Designing a minibinder against a GntR family regulator

The target was a GntR family transcriptional regulator from Lactobacillales.

Target sequence: MNILLSHKSNKPIYEQIKSQIKNSILSGQLIEGEPLPSIRKLAKDLEVSVITTKRAYEDLEAEGYVTSLVGKGTFVAKQEVGKLKESKIRQIEHHLEIVIEDAQVVGLSLENLQQLLKSKFKEE

Starting binder: SEEDEKKFKFEENDLKIFLKRAKELSKDGKVTKESLKKAFEEQLGSPEGGENAEEDRRAFKVFLKKLRDYIVN

Predicted structure:
């Protein structure tokens, strides 16, 4: 699990941790039942306070992404994958609307946008 | 309160992390209440606004108390 924190971001570090774990679950990089590192191990690895990682995990559990078992740790919870994917697709559609508006301003064609999209997928 | 202090556990290593960051966020390298607030907000969000403002405010009060005790001792 790779978490990249930015002190230049407008989002608090606990939100950055929460968002990146949530996206890993939604993308399938972390699957149901998979253990997360302990809050202390994560805090040590990221060089952040334990209360910060604790808050991120508490929020993820409150939102239904993980389950904590006393004495056992924190695990990826069972998800309704269809509803989560649908929500993410709607977000993608919204971003595409913005991209299309900008493309119209500078005169990019559909073919131009298709080539840009292909290039971005090659970058990974 | 004692209940808040048990709920919002700031360990010694956590306090060191916040102190180091507060120095980095200050203009002159001096730790102030403002730079401590910025360090707290950077990791945990604003104690004066947001969805959990009351709880964050209580956590910030505990943070300041623990930090003061750490510096004095």
């Amino acid at each position: 699990m790779n978490i990249l924190l930015s002190h230049k971001s407008n989002k608090p570090i606990y939100e950055q941790i929460k968002s990146q774990i949530k996206n890993s679950i939604l993308s399938g990089q972390l699957i149901e039942g998979e253990p997360l590192p302990s809050i202390r191990k994560l805090a040590k690895d990221l060089e952040v306070s334990v209360i910060t990682t604790k808050r991120a995990y508490e929020d993820l559990e409150a939102e239904g992404y993980v389950t904590s078992l006393v004495g056992k740790g924190t695990f990826v919870a069972k998800q309704e994958v269809g509803k989560l994917k649908e929500s993410k697709i709607r977000q993608i559609e919204h971003h595409l609307e913005i991209v299309i508006e900008d493309a119209q301003v500078v005169g990019l064609s559909l073919e131009n946008l298709q080539q840009l999209l292909k290039s971005k997928f090659k970058e990974e | 309160s004692e209940e808040d202090e048990k709920k919002f556990k700031f360990e010694e290593n956590d306090l060191k992390i916040f102190l180091k960051r507060a120095k980095e966020l200050s203009k002159d390298g001096k730790v102030t209440k403002e730079s401590l607030k910025k360090a707290f907000e950077e990791q945990l969000g604003s104690p004066e606004g947001g969805e959990n403002a009351e709880e964050d405010r209580r956590a910030f009060k505990v943070f300041l108390k623990k930090l003061r005790d750490y510096i004095v001792n």

Nothing here was measured; all structures and outcomes were computed predictions.

1. The first trial applied K7L+E42Q to the starting binder. K7 grazed target K54, while E42 hydrogen-bonded to target H7 and the I13 backbone. The binder showed a predicted loss in affinity, so the starting design remained the template, the best design so far. The variant could not be placed reliably, leaving the cause unclear.

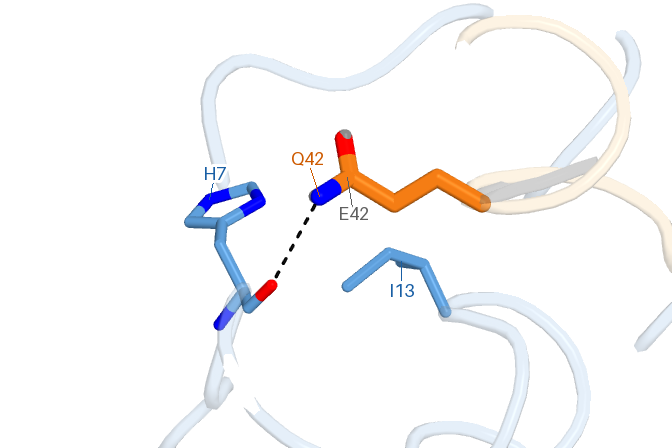
E42Q near target H7 and I13, with the old side chain gray, the new one orange and target residues blue. Only one of the repeated predictions is pictured each time, with dashes for its possible hydrogen bonds; the text follows the consensus of the predictions, so the two can differ.

2. L15V shortened a helix 2 residue with no stable target contact. The modelled complex seemed about as tightly bound, and the template was kept. Valine made no stable contact either, which probably explained the indifference.

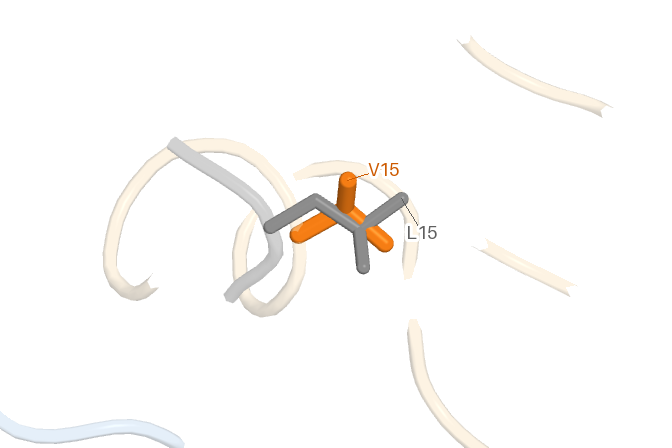
L15V, with no target residue close enough to draw.

3. E41Y+Q43R changed helix 3. E41 brushed target P12, while Q43 lay against target I13 and hydrogen-bonded to Y14, S49 and T52. Predicted binding was far worse than the template's. No reliable arrangement emerged; arginine may have fitted glutamine's polar site poorly, but neither substitution was tested alone.

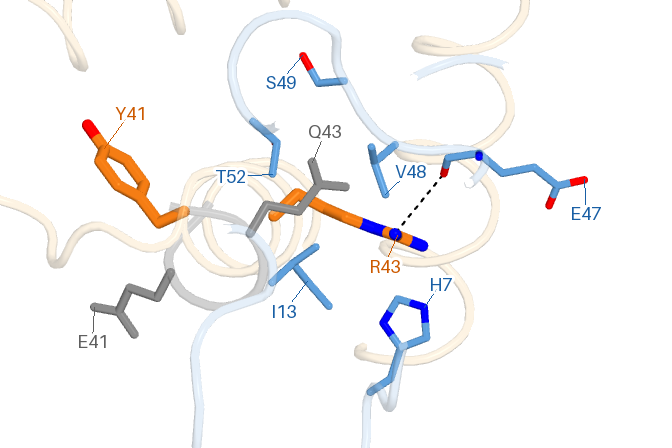
E41Y+Q43R with target H7, I13, S49 and T52.

4. A59M lengthened a helix 4 residue that had no lasting target contact. The binder showed a predicted gain in affinity and became the template. Methionine just reached target I51, perhaps extending the hydrophobic surface at the interface edge.

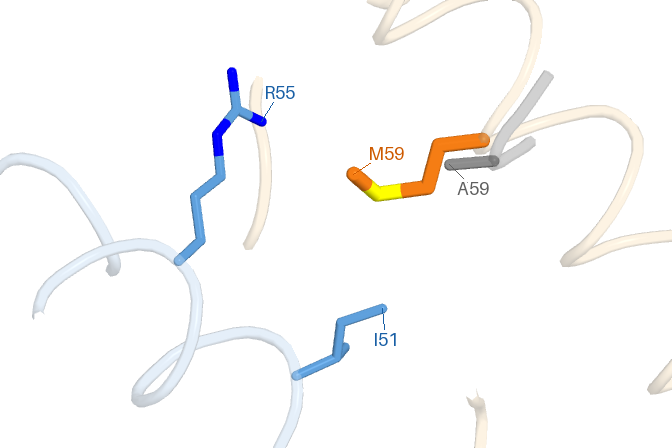
A59M with target I51 and R55.

5. E11Y+E42K replaced two glutamates: loop residue E11 formed a salt bridge with target R40, and E42 shared a backbone hydrogen bond with target I13. The modelled complex seemed more loosely bound. Y11 rested on target V50, while K42 kept the backbone bond and contacted target H7. Losing the salt bridge was a plausible cost, though the charge reversal at position 42 could also have mattered.

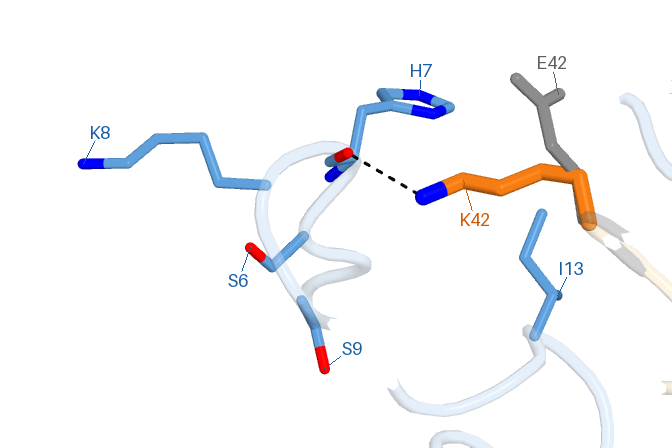
E42K with target H7, K8 and I13.

6. N13Y+L25Y placed tyrosines at two helix 2 positions lacking stable target contacts. Predicted binding was far better than the template's, and both were carried forward. Y13 lay against target A43, K44 and V50 and hydrogen-bonded to the backbones of A43 and V48, whereas Y25 only skimmed target H7. Y13 probably contributed more, since tyrosine can bury a ring while anchoring its hydroxyl, but the pair was not separated.

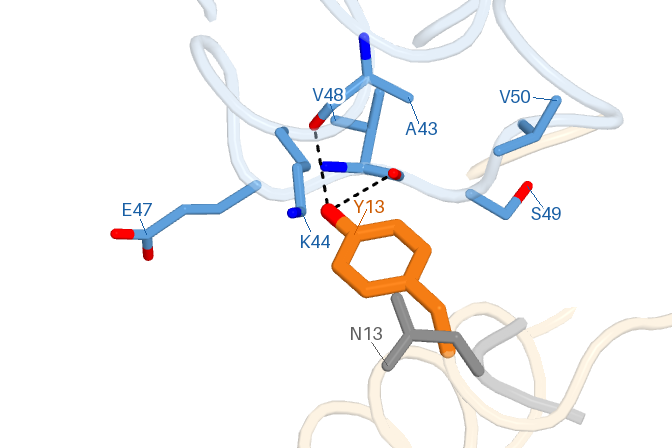
N13Y with target A43, K44, V48 and V50.

7. Y13K+N52E replaced that tyrosine and a loop asparagine that grazed target R55. The binder showed a large predicted loss in affinity relative to the template. Neither new residue held a target contact. Lysine lacked the ring and hydroxyl, and its charge may have been unwelcome beside target K44.

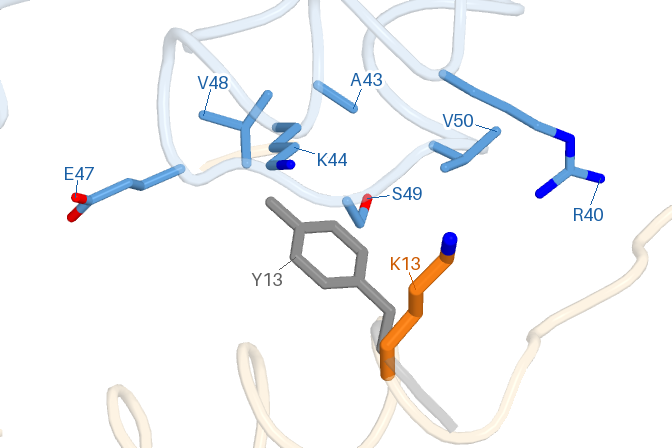
Y13K with target R40, A43, K44 and V50.

8. F10A+Y13Q removed two rings: loop residue F10 from target I51, and Y13 from its site around target A43. The modelled complex seemed far more loosely bound. A10 only brushed target R40 and V50, Q13 found no steady partner, and binder E11 lost its salt bridge. Stripping aromatic packing from both positions probably drove the decline.

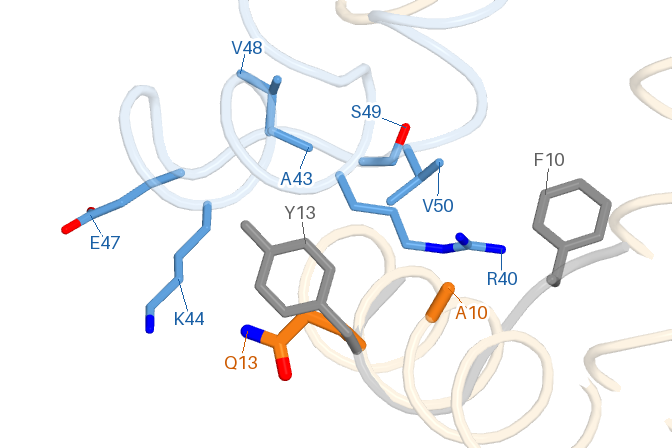
F10A+Y13Q with target R40, A43, K44 and V50.

9. D14N neutralized a helix 2 aspartate that sat against target S49 and V50 and hydrogen-bonded to the V50 backbone. Predicted binding was worse than the template's. Asparagine kept those contacts and added target I51, so contacts alone did not explain the loss. A charged carboxylate may have been the stronger acceptor for the target's backbone NH.

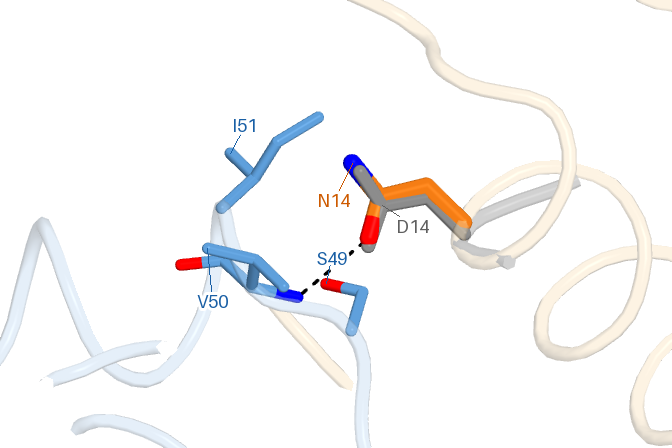
D14N with target S49, V50 and I51.

10. Y13M+R21S replaced the tyrosine bonded to target A43 and V48, and a helix 2 arginine resting on target H7. The binder showed a predicted loss in affinity. M13 merely grazed target V50, and S21 made no lasting contact. A flexible hydrophobic chain apparently could not reproduce tyrosine's interactions.

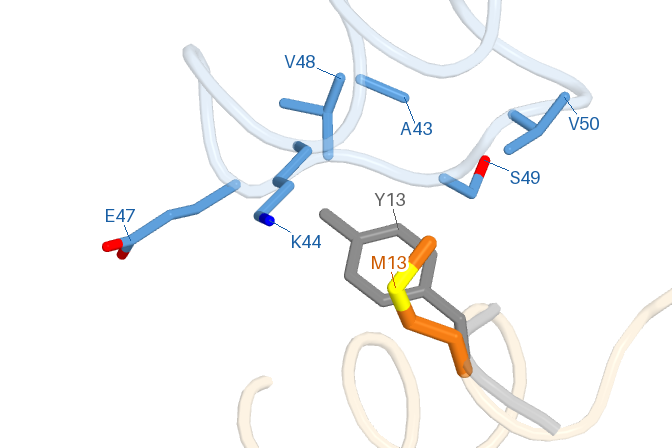
Y13M with target A43, K44, V48 and V50.

11. L44M altered a helix 3 leucine that lay against target I51 and T52, its backbone hydrogen-bonded to target R55. The modelled complex seemed more loosely bound. Methionine kept these contacts and added packing against R55, but binder Q43 lost its bond to the target S49 backbone. Leucine's compact, branched shape may have better supported its neighbour.

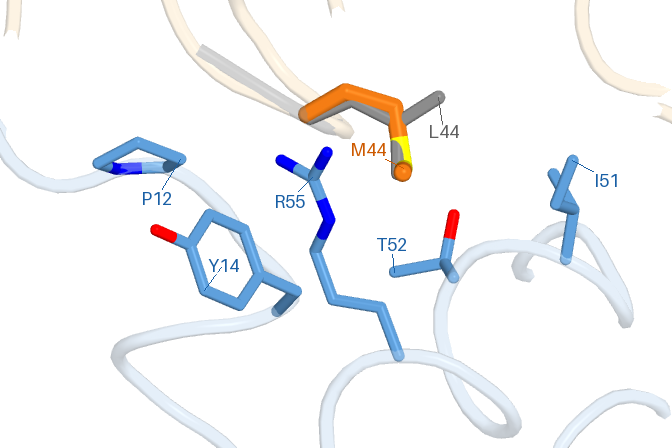
L44M with target I51, T52 and R55.

12. K9V+D14F changed a loop lysine that brushed target I51 and the aspartate bonded to the target V50 backbone. Predicted binding was far worse than the template's. No dependable placement was found. Phenylalanine's bulk and inability to replace aspartate's hydrogen bond offered a likely reason, although K9V could have contributed.

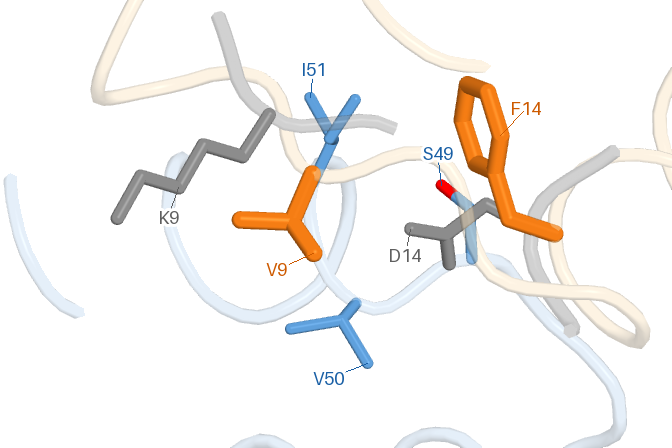
K9V+D14F with target S49, V50 and I51.

13. Y13P+Y25Q replaced both added tyrosines, one anchored at target A43 and V48, the other skimming target H7. The binder showed a predicted loss in affinity. Neither replacement kept a steady contact. The missing Y13 interactions were again the likely cause, and proline may also have strained helix 2.

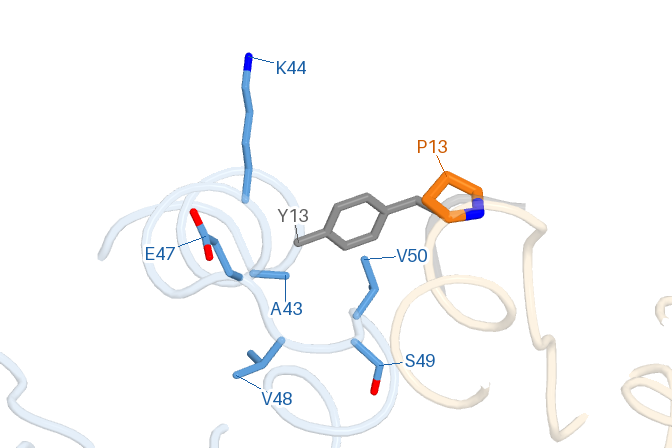
Y13P with target A43, K44, V48 and V50.

14. E42Q+L44F changed the glutamate contacting target H7 and I13 and the leucine contacting target I51, T52 and R55. The modelled complex seemed more loosely bound. Q42 retained its partners. F44 pressed against the same target residues but lost the hydrogen bond to R55, and binder Q43 lost its bond to the target S49 backbone. The larger ring may have shifted this segment.

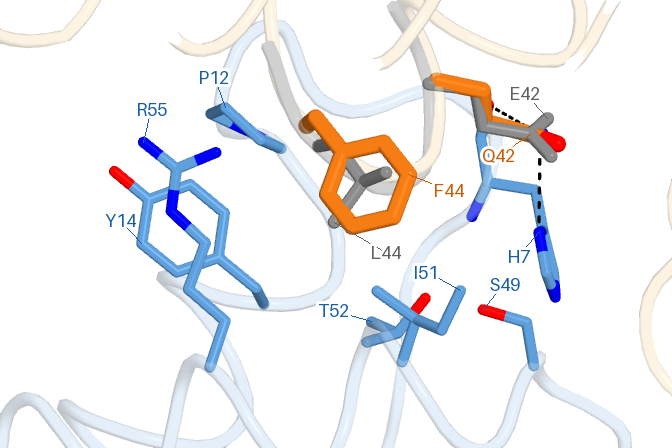
E42Q+L44F with target H7, I51, T52 and R55.

15. L44F+D56N paired the same leucine substitution with a change to the helix 4 aspartate salt-bridged to target R55. Predicted binding was on par with that of the template, which was retained. F44 again lacked the backbone bond to target R55, but N56 hydrogen-bonded to that arginine, and binder N52 gained contacts with target Y14 and R55. These may have offset a cost from phenylalanine.

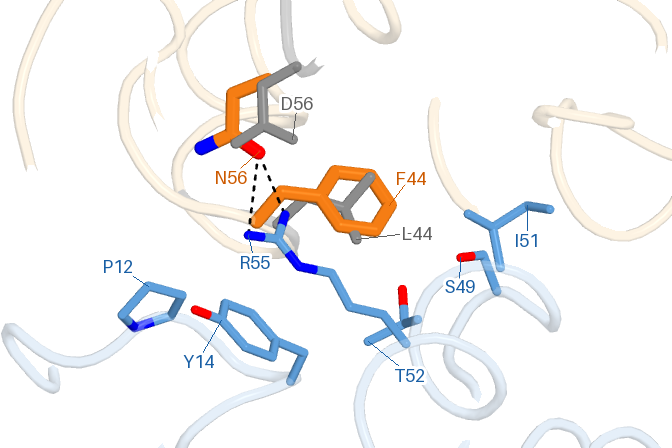
L44F+D56N with target Y14, I51, T52 and R55.

16. I17N+D56N replaced a helix 2 isoleucine lying against target E47 and V48, along with the aspartate paired with target R55. The binder showed a predicted gain in affinity and became the template. N17 stayed against target V48 and hydrogen-bonded to the E47 backbone, N56 bonded to target R55, and binder D14 gained a bond to the target I51 backbone. Satisfying exposed backbone groups probably helped, though neither substitution was isolated.

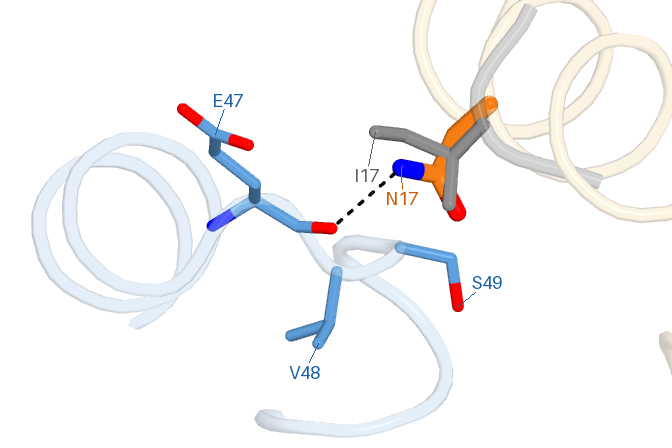
I17N with target E47, V48 and S49.

17. Q43Y replaced the glutamine that hydrogen-bonded to target S49 and T52 and, through its backbone, to target I13 and Y14. The modelled complex seemed far more loosely bound. Y43 packed against target H7, I13, V48 and T52 but kept only the Y14 hydrogen bond, and binder Y13 lost its bonds to the target backbone. The ring apparently disrupted a polar network that extra packing could not replace.

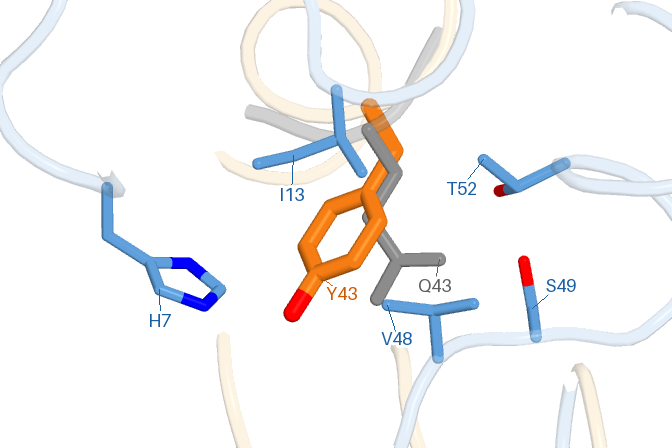
Q43Y with target H7, I13, V48, S49 and T52.

18. E11I+N52Y changed two loop residues: E11 paired with target R40 and touched V50, while N52 hydrogen-bonded to target Y14. Predicted binding was far worse than the template's. Y52 engaged target Y14, R55 and D59, but I11 only grazed target I51, and binder Y13 lost its hydrogen bonds. As in trial 5, removing the salt bridge may have outweighed new packing.

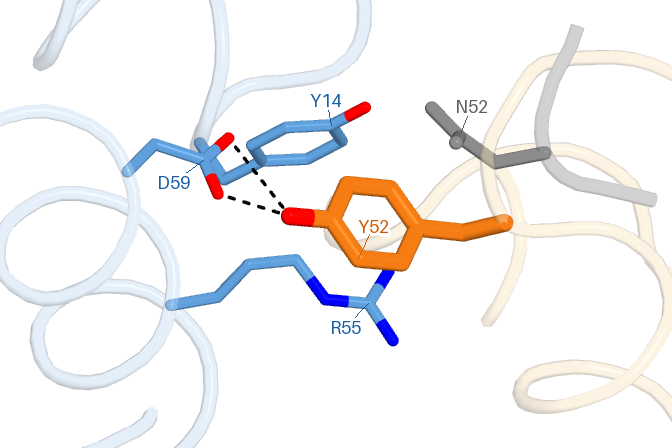
N52Y with target Y14, R55 and D59.

The best design came from trial 16 and carried N13Y+I17N+L25Y+D56N+A59M. It had a confidently modelled interface and was predicted to bind far better than the start.

Final binder: SEEDEKKFKFEEYDLKNFLKRAKEYSKDGKVTKESLKKAFEEQLGSPEGGENAEENRRMFKVFLKKLRDYIVN

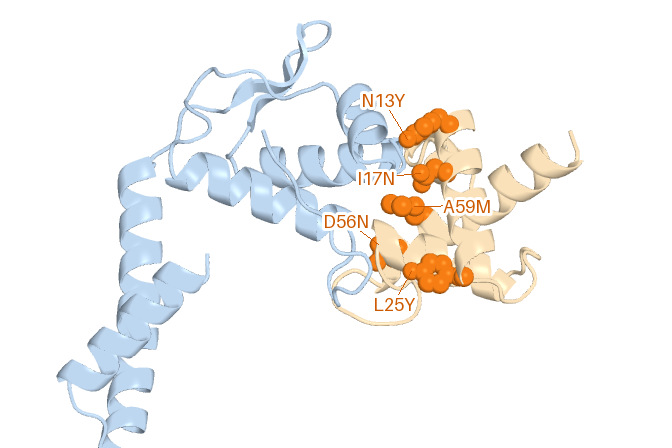
The final complex, with the target pale blue, the binder pale orange and side chains differing from the start as orange spheres.

Overall, the predictions favored a binder that hydrogen-bonded to the target backbone between A43 and I51 while covering nearby hydrophobic side chains. On binder helix 2, that meant tyrosine at 13 for its ring and hydroxyl, aspartate at 14 as a charged acceptor, and probably asparagine at 17. On helix 3, they favored glutamine at 43 for target S49 and T52, with leucine beside it at 44.

Around this core, the preferred binder offered glutamate at 11 to target R40, phenylalanine at 10 and methionine at 59 to target I51, and asparagine at 56 to target R55. Single substitutions supported the choices at 14, 43, 44 and 59; the others rested on paired changes. The predictions argued against removing binder Y13 or E11, neutralizing D14, or putting bulkier residues at 14, 43 or 44, even where a replacement added contacts.